Mutating a nanobody against a MarR family transcriptional regulator

A helical surface that mixes charged and hydrophobic side chains poses an awkward problem: a binder has to cover nonpolar patches without burying nearby charges that lack a partner. The site on this MarR family transcriptional regulator from Enterobacterales was such a surface, with glutamates and arginines beside leucine, alanine and aromatic residues.

Target sequence: MADINLQRVYDFTGPAPENCYLIDRLWPRGVSKERLLGVQWLKQVAPDNALRQWFHQHVDQWEEFERRYRLQLAENEAWQPLVTLLRQGQALTLLYGSKDTQHNQGVVLRDFLLAQRADYRSRR

Starting nanobody: QLQLVESGGGLVQAGGSLRLSCTASGSTGAMGWFRQGPGKEREFVAVISRSGSTTYYVDSVKGRFTISRDNAKNTLYLQMNSLKSEDTAVYYCAALRKSYGGSEYWGKGTRVTVSS

Co-folded model of the target and the binder:
């Protein structure tokens, strides 16, 4: 399996695999806590409220969303435990709410995490 | 209001090097470089955390560009080596304030032209 699996939360039927995280800022509408039993809600890695609200109004501006979210991720330390798990050879499952499977925060976060797992301590 | 002023742009031959600077008027959180080439949309180049411990680059510049910062001077740098004609762009500095928020600040840009 892939190192990081992205799955839409509304398609999730459980049971939660190990290292399963909900990466939405807001709890997904219509999804009970029981449905996500075993899933860790890691809202701190999600885009902040301002960026989330802005993107809802500007869905055609994907590249701008990516640029802004990457800046937030560079400052945000909430993702570092996920990189630790990846470096230990463990897989992650990231659940997102958006119906757009290609242009959502999970795609950006996955690519960012994989780059951080790669060791850049050496010269770049 | 946080102000960002880029400098160091210019005309350089392919294969050459150039160092960009961006001075912020106060302390910042994460900072980054973005660029807009002729006829293109603004694209990501590199970002760096406040501490400098986390960096992330677009694939096309890895191994050629190095982002760094000096927090005592509130200054962000981009060392650009092995420049190619496709690196021709206006380079923009961006920064977050220390706190989370949707507020980000942009400089006016500095032009880099790479001649063949």
């Amino acid at each position: 399996m892939a190192d990081i699996n992205l799955q839409r939360v509304y398609d999730f039927t459980g049971p939660a695999p190990e290292n399963c995280y909900l990466i939405d800022r807001l709890w997904p509408r219509g999804v009970s806590k029981e449905r996500l039993l075993g899933v860790q809600w890691l809202k701190q890695v999600a885009p902040d409220n301002a960026l989330r609200q802005w993107f809802h109004q500007h869905v055609d501006q994907w590249e701008e969303f990516e640029r802004r979210y990457r800046l937030q991720l560079a400052e945000n330390e909430a993702w570092q435990p996920l990189v630790t798990l990846l470096r230990q050879g463990q897989a992650l499952t990231l659940l997102y709410g958006s119906k757009d499977t290609q242009h959502n925060q999970g795609v950006v976060l996955r690519d960012f995490l994989l780059a951080q797992r790669a060791d850049y301590r050496s010269r770049r | 209001q946080l102000q960002l002023v880029e400098s160091g742009g210019g005309l350089v031959q392919a294969g050459g090097s150039l160092r960009l600077s961006c001075t912020a008027s106060g302390s910042t959180g994460a900072m980054g470089w973005f660029r807009q080439g002729p006829g293109k949309e603004r694209e990501f180049v590199a970002v760096i955390s406040r501490s400098g411990s986390t960096t992330y680059y677009v694939d096309s510049v890895k191994g050629r560009f190095t982002i760094s910062r000096d927090n005592a001077k509130n200054t962000l740098y981009l060392q650009m080596n092995s420049l190619k004609s496709e690196d021709t762009a206006v380079y923009y500095c961006a920064a977050l304030r220390k706190s989370y928020g949707g507020s980000e600040y942009w400089g006016k840009g500095t032009r880099v032209t790479v001649s063949s």

Every structure and binding outcome here was predicted by computation, and none was measured. Each variant was made from the best design so far, called the reference, and compared with it. Residues are numbered sequentially along each chain, not by an antibody scheme.

The first mutation, Y100F, left predicted affinity about the same. The binder's Tyr100 had only grazed target Asp48, and phenylalanine found no lasting partner, so the hydroxyl appeared to contribute little. Binder Ala30 also lost its contact with target Leu71. The starting design remained the reference.

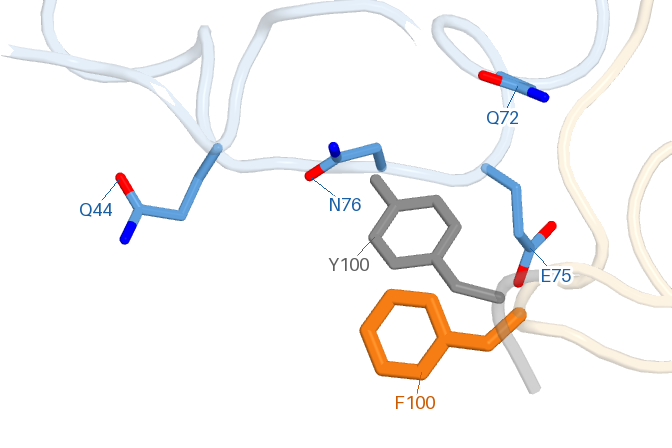
Y100F is shown with target Gln72, Glu75 and Asn76, with the old side chain in gray, the new one in orange and target residues in blue. In every panel, a dashed line is a polar contact in that particular model; some don't hold up in repeat predictions, and the text doesn't count them.

L96Y with Y100E gave a comparable predicted binder and was not kept. The binder's Leu96 had rested against target Leu71 and Gln72, whereas tyrosine lay against Gln72 and Glu75. Glu100 made no consistent contact. Target Leu71 exchanged binder Ala30 for Glu104 as a partner, and binder Arg50 lost a backbone hydrogen bond to target Glu75, so gains and losses may have cancelled.

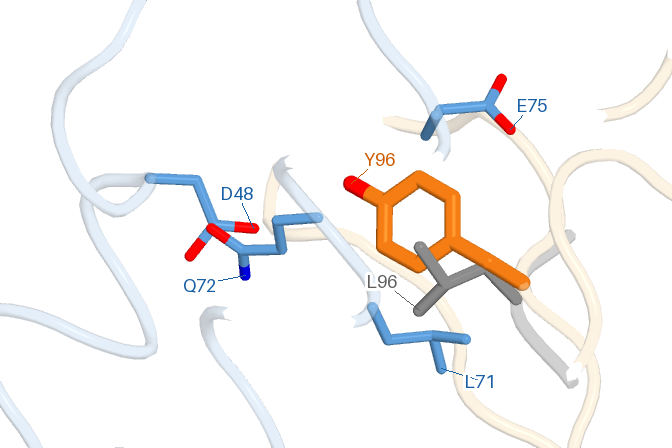
L96Y is shown with target Asp48, Leu71, Gln72 and Glu75.

V47K was predicted to weaken binding greatly. The binder's Val47 had sat against target Leu71 and Ala74, and with lysine there the nanobody could not be placed reliably. A long, charged side chain probably could not fit this small hydrophobic patch without giving up its surrounding water.

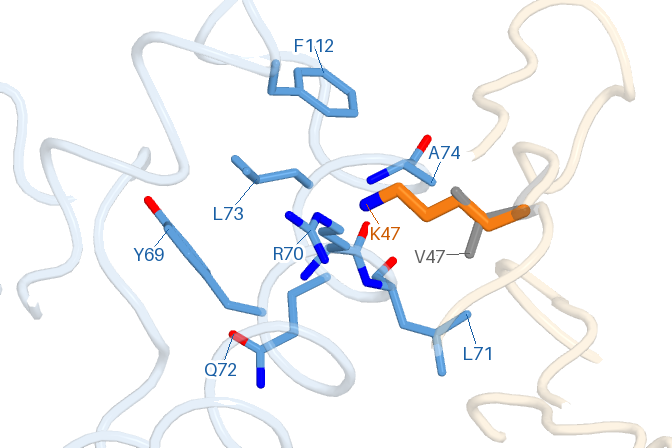
V47K is overlaid on the reference pose, near target Arg70, Leu71 and Ala74.

Combining G29S and Y100E made no appreciable difference to predicted affinity. Serine settled against target Glu75, which the binder's Gly29 had only brushed, while Glu100 again had no regular partner. An added contact was thus no guarantee of a gain, and the reference stood.

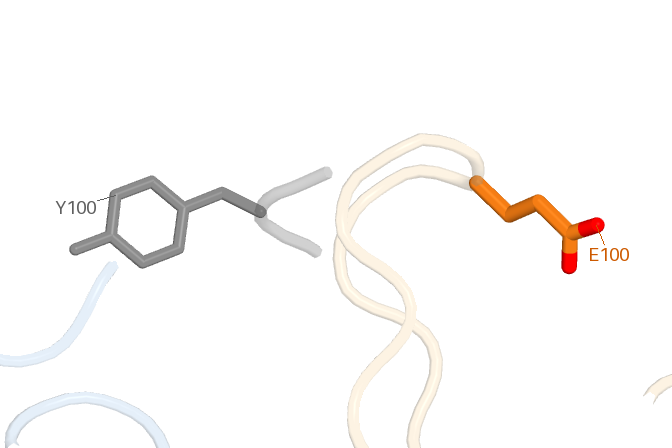
Y100E is shown with the earlier binder overlaid on the new pose and no target residue close enough to draw.

With R97D and E104D, the modelled interface neither improved nor deteriorated, and neither mutation was retained. Binder position 97 had no persistent target contact with either charge. The binder's Glu104 had leaned on target Arg68 and formed a salt bridge with it. The shorter aspartate gave up that packing but paired with both Arg67 and Arg68, still near the like charge of target Glu64. Either acid seemed able to serve here.

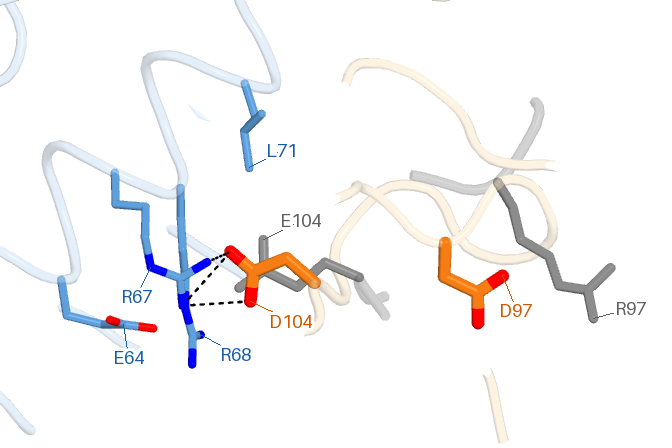
E104D and R97D are shown with target Glu64, Arg67, Arg68 and Leu71.

Y56R produced a far poorer predicted binder. The ring of binder Tyr56 had lain against target Arg70, Phe112 and Ala115, and the arginine variant had no convincing binding orientation. Losing a broad aromatic surface while bringing a positive charge toward Arg70 was a plausible cause.

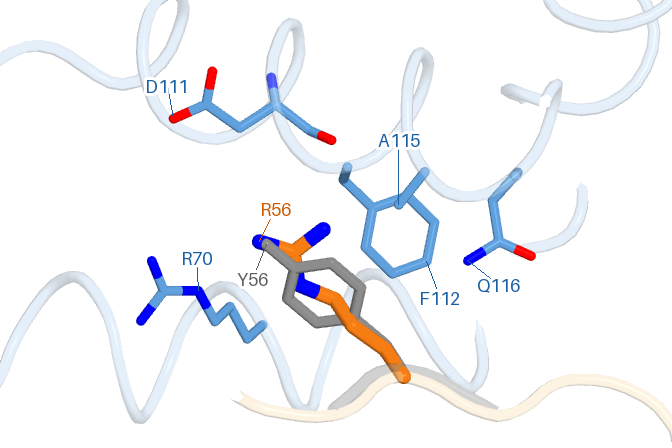
Y56R is overlaid on the reference pose, near target Arg70, Phe112 and Ala115.

G29D was predicted to stabilize the complex, and this variant became the reference. Aspartate packed against target Glu75, which glycine had scarcely reached, but this brought like charges together. Binder Leu96 also lost its packing against target Leu71 and Gln72. These contacts did not explain the gain.

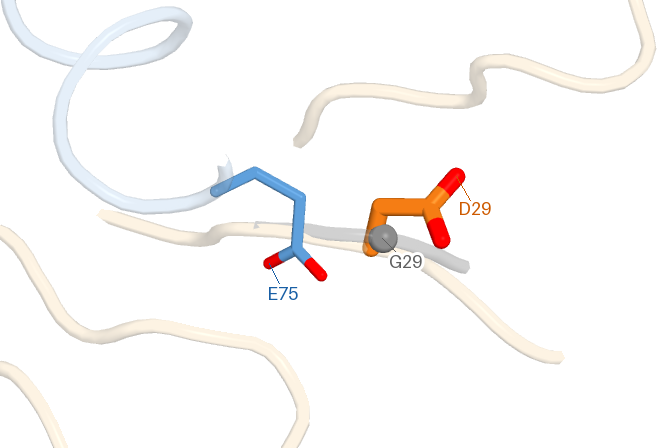
G29D is shown with target Glu75.

On this new background, E104V lowered predicted affinity. Valine preserved the packing of binder Glu104 against target Arg68 and Leu71 but could not form its salt bridge with Arg68. Binder Tyr56 gained a hydrogen bond to target Arg70, and binder Leu96 returned to Leu71, yet these did not compensate. The negative charge therefore seemed to matter beyond simply filling the space.

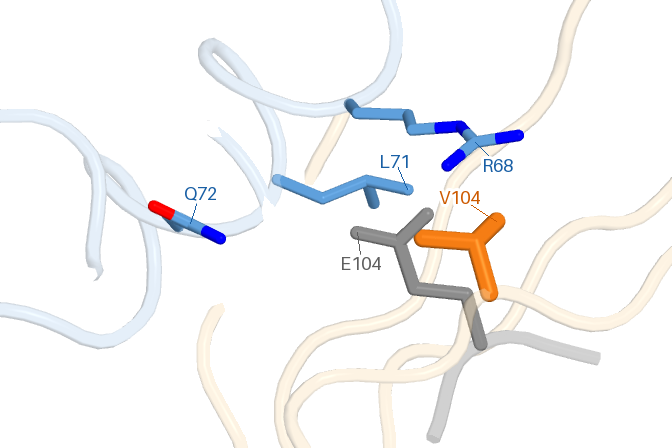
E104V is shown with target Arg68, Leu71 and Gln72.

When S53R accompanied E104V, the modelled interface again deteriorated. The binder's Ser53 had no settled contact, and arginine only skimmed target Ser122 and Arg123. Binder Val104 touched target Leu71, as Leu96 now did, but no longer engaged Arg68. The missing salt bridge remained the likely cost.

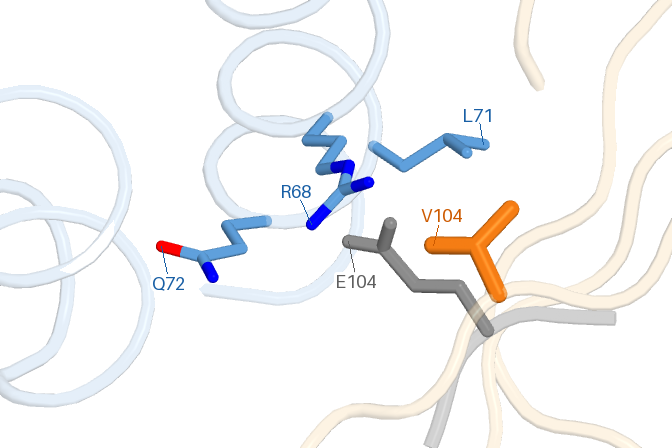
E104V, from the variant that also carried S53R, is shown with target Arg68, Leu71 and Gln72.

Y100E together with E104D raised predicted affinity, and both joined G29D in the reference. Binder position 100 had no stable contact before or after. Asp104 kept the salt bridge to target Arg68, lost the packing against Arg68 and Leu71, and lay near target Glu64, while binder Leu96 regained Leu71. The contacts offered no clear reason for the gain, and neither mutation could be credited alone. Both had appeared in neutral variants before G29D was present, suggesting that their effect depended on the surrounding sequence.

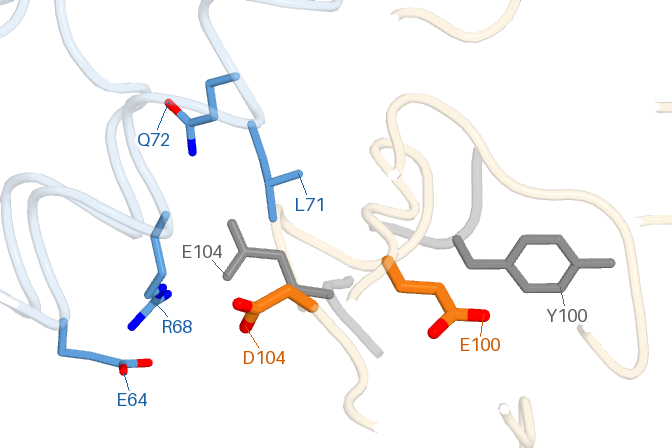
E104D and Y100E are shown with target Glu64, Arg68, Leu71 and Gln72.

L96I was predicted to destabilize the complex. In the current reference, binder Leu96 reached both Leu71 and Gln72 of the target, whereas isoleucine reached only Leu71. Isoleucine branches closer to the backbone and may have fitted less well. Since tyrosine had been tolerated in an earlier pair of mutations, shape seemed a likelier issue than size.

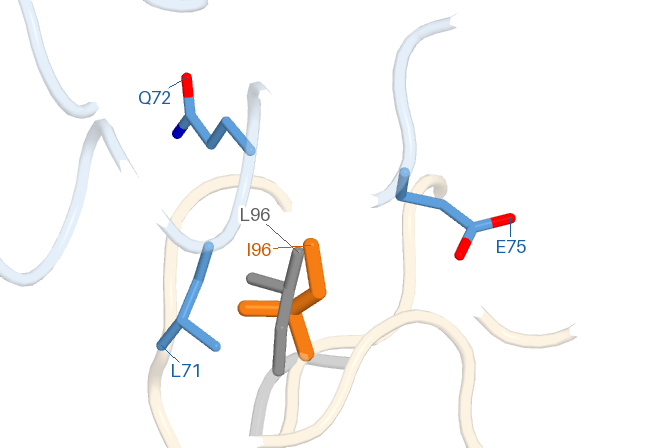
L96I is shown with target Leu71, Gln72 and Glu75.

With V47G, predicted affinity was much lower. Glycine removed the binder side chain that had covered target Leu71 and Ala74, and no dependable arrangement of the complex emerged. Read alongside V47K, this suggested that the patch needed a compact nonpolar partner and tolerated neither a gap nor a long, charged chain.

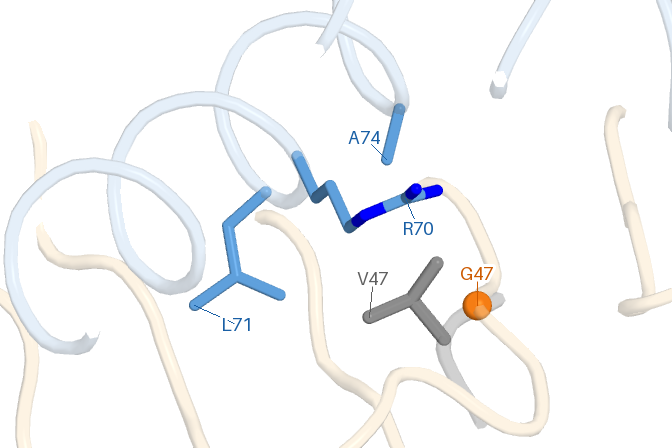
V47G is shown with target Arg70, Leu71 and Ala74.

T54K made the modelled interface deteriorate sharply. The binder's Thr54 had nestled against target Trp79, and the lysine variant's position on the target was too uncertain to assign contacts. A short, neutral side chain may suit the indole ring better, although this variant could not separate the effects of length and charge.

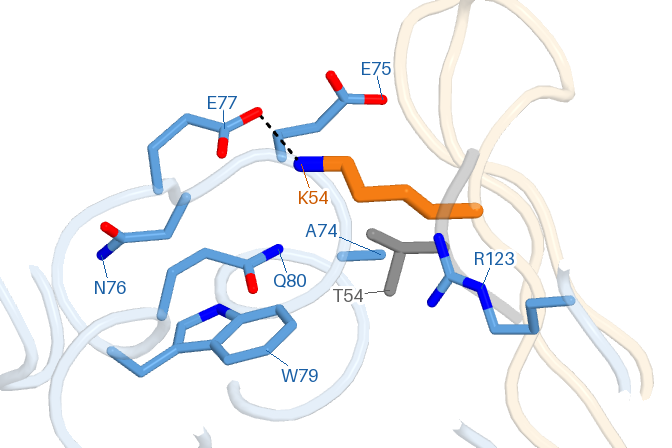
T54K is shown with target Glu75, Glu77, Trp79 and Arg123.

G32L and S53R together were predicted to strengthen binding, and both were carried into the reference. Where binder Gly32 had hardly met target Leu71, leucine packed against both Leu71 and Arg67. Arg53 had no sustained contact. Elsewhere, binder Arg42 gained a salt bridge with target Glu64, and binder Tyr56 and Asp104 reached target Asp111 and Leu71, respectively, while binder Trp106 left Arg67. Leucine may have filled an empty space, but it was never tested alone, so the gain belonged to the pair.

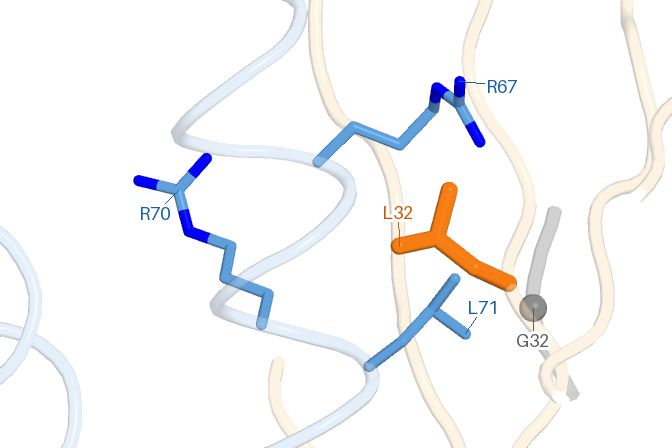
G32L is shown with target Arg67, Arg70 and Leu71.

The variant with Y56V and L96Q was a much poorer predicted binder. Binder Tyr56 had spanned target Arg70, Asp111, Phe112 and Ala115, but valine retained only Phe112, and neighbouring Thr55 lost its backbone hydrogen bond to target Gln116. Binder Gln96 still touched target Leu71, as leucine had. New packing by binder Ala30 and Asp104 did not make up the difference. Loss of the ring was a likely cause, consistent with Y56R, though the polar glutamine could also have contributed.

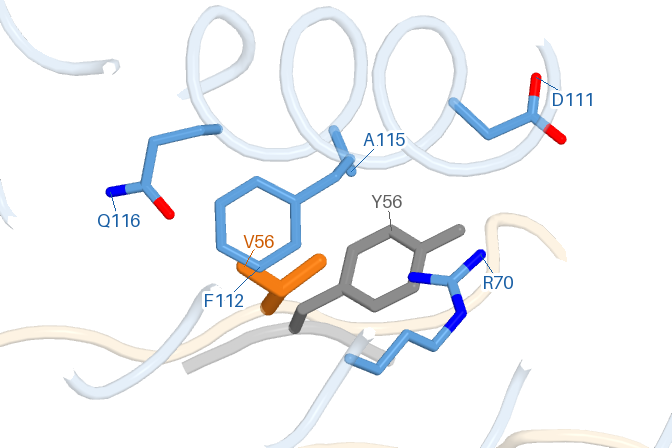
Y56V is shown with target Arg70, Asp111, Phe112, Ala115 and Gln116.

D104V was predicted to weaken binding. The binder's Asp104 had by now paired with target Arg67, and valine lost that salt bridge while still touching Leu71. Binder Arg42 lost its own bridge to target Glu64 and lay near the like charge of Arg67, and binder Tyr56 parted from target Asp111. As with E104V, hydrophobic contact apparently could not replace the acid.

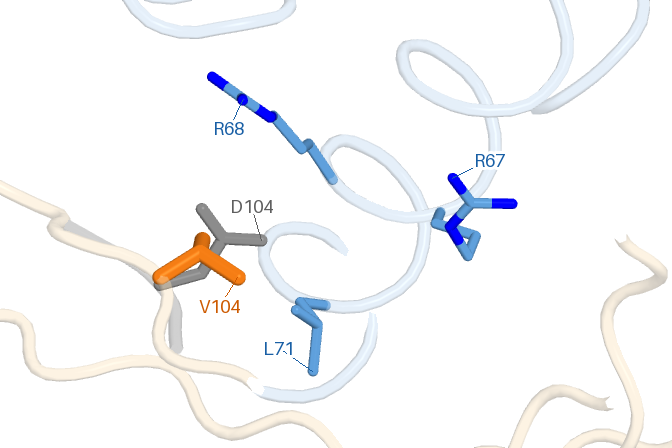
D104V is shown with target Arg67, Arg68 and Leu71.

The highest-ranked design of the series carried G29D, G32L, S53R, Y100E and E104D. It was a far better predicted binder than the start, although its interface was modelled with only moderate confidence.

Final nanobody: QLQLVESGGGLVQAGGSLRLSCTASGSTDAMLWFRQGPGKEREFVAVISRSGRTTYYVDSVKGRFTISRDNAKNTLYLQMNSLKSEDTAVYYCAALRKSEGGSDYWGKGTRVTVSS

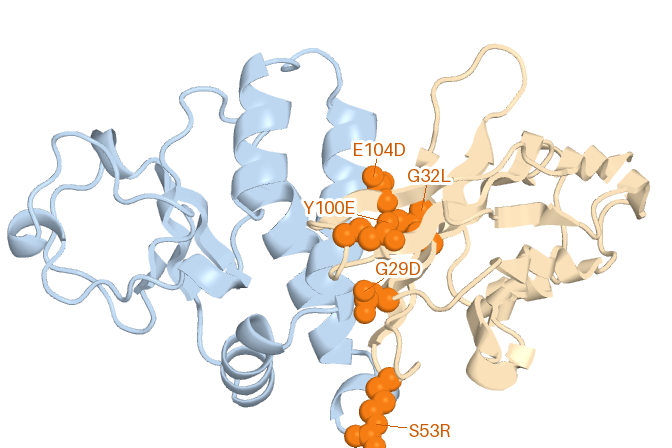
The final complex is shown with the target in pale blue, the binder in pale orange and the side chains that differ from the start as orange spheres.

Overall, the predictions favored a binder that fitted the target's nonpolar patches closely: a compact hydrophobic residue at position 47 against Leu71 and Ala74, a short neutral one at 54 against Trp79, and a tyrosine ring at 56 across Arg70, Phe112 and Ala115. They also favored an acid at binder position 104 to pair with target Arg67 or Arg68, and leucine over isoleucine at 96. Aspartate at 29 helped for unclear reasons, and leucine at 32 was favored in company with Arg53, while position 100 accepted both aromatic and acidic residues. The changes to avoid were lysine at 47 or 54, glycine at 47, loss of the ring at 56, and valine in place of the acid at 104.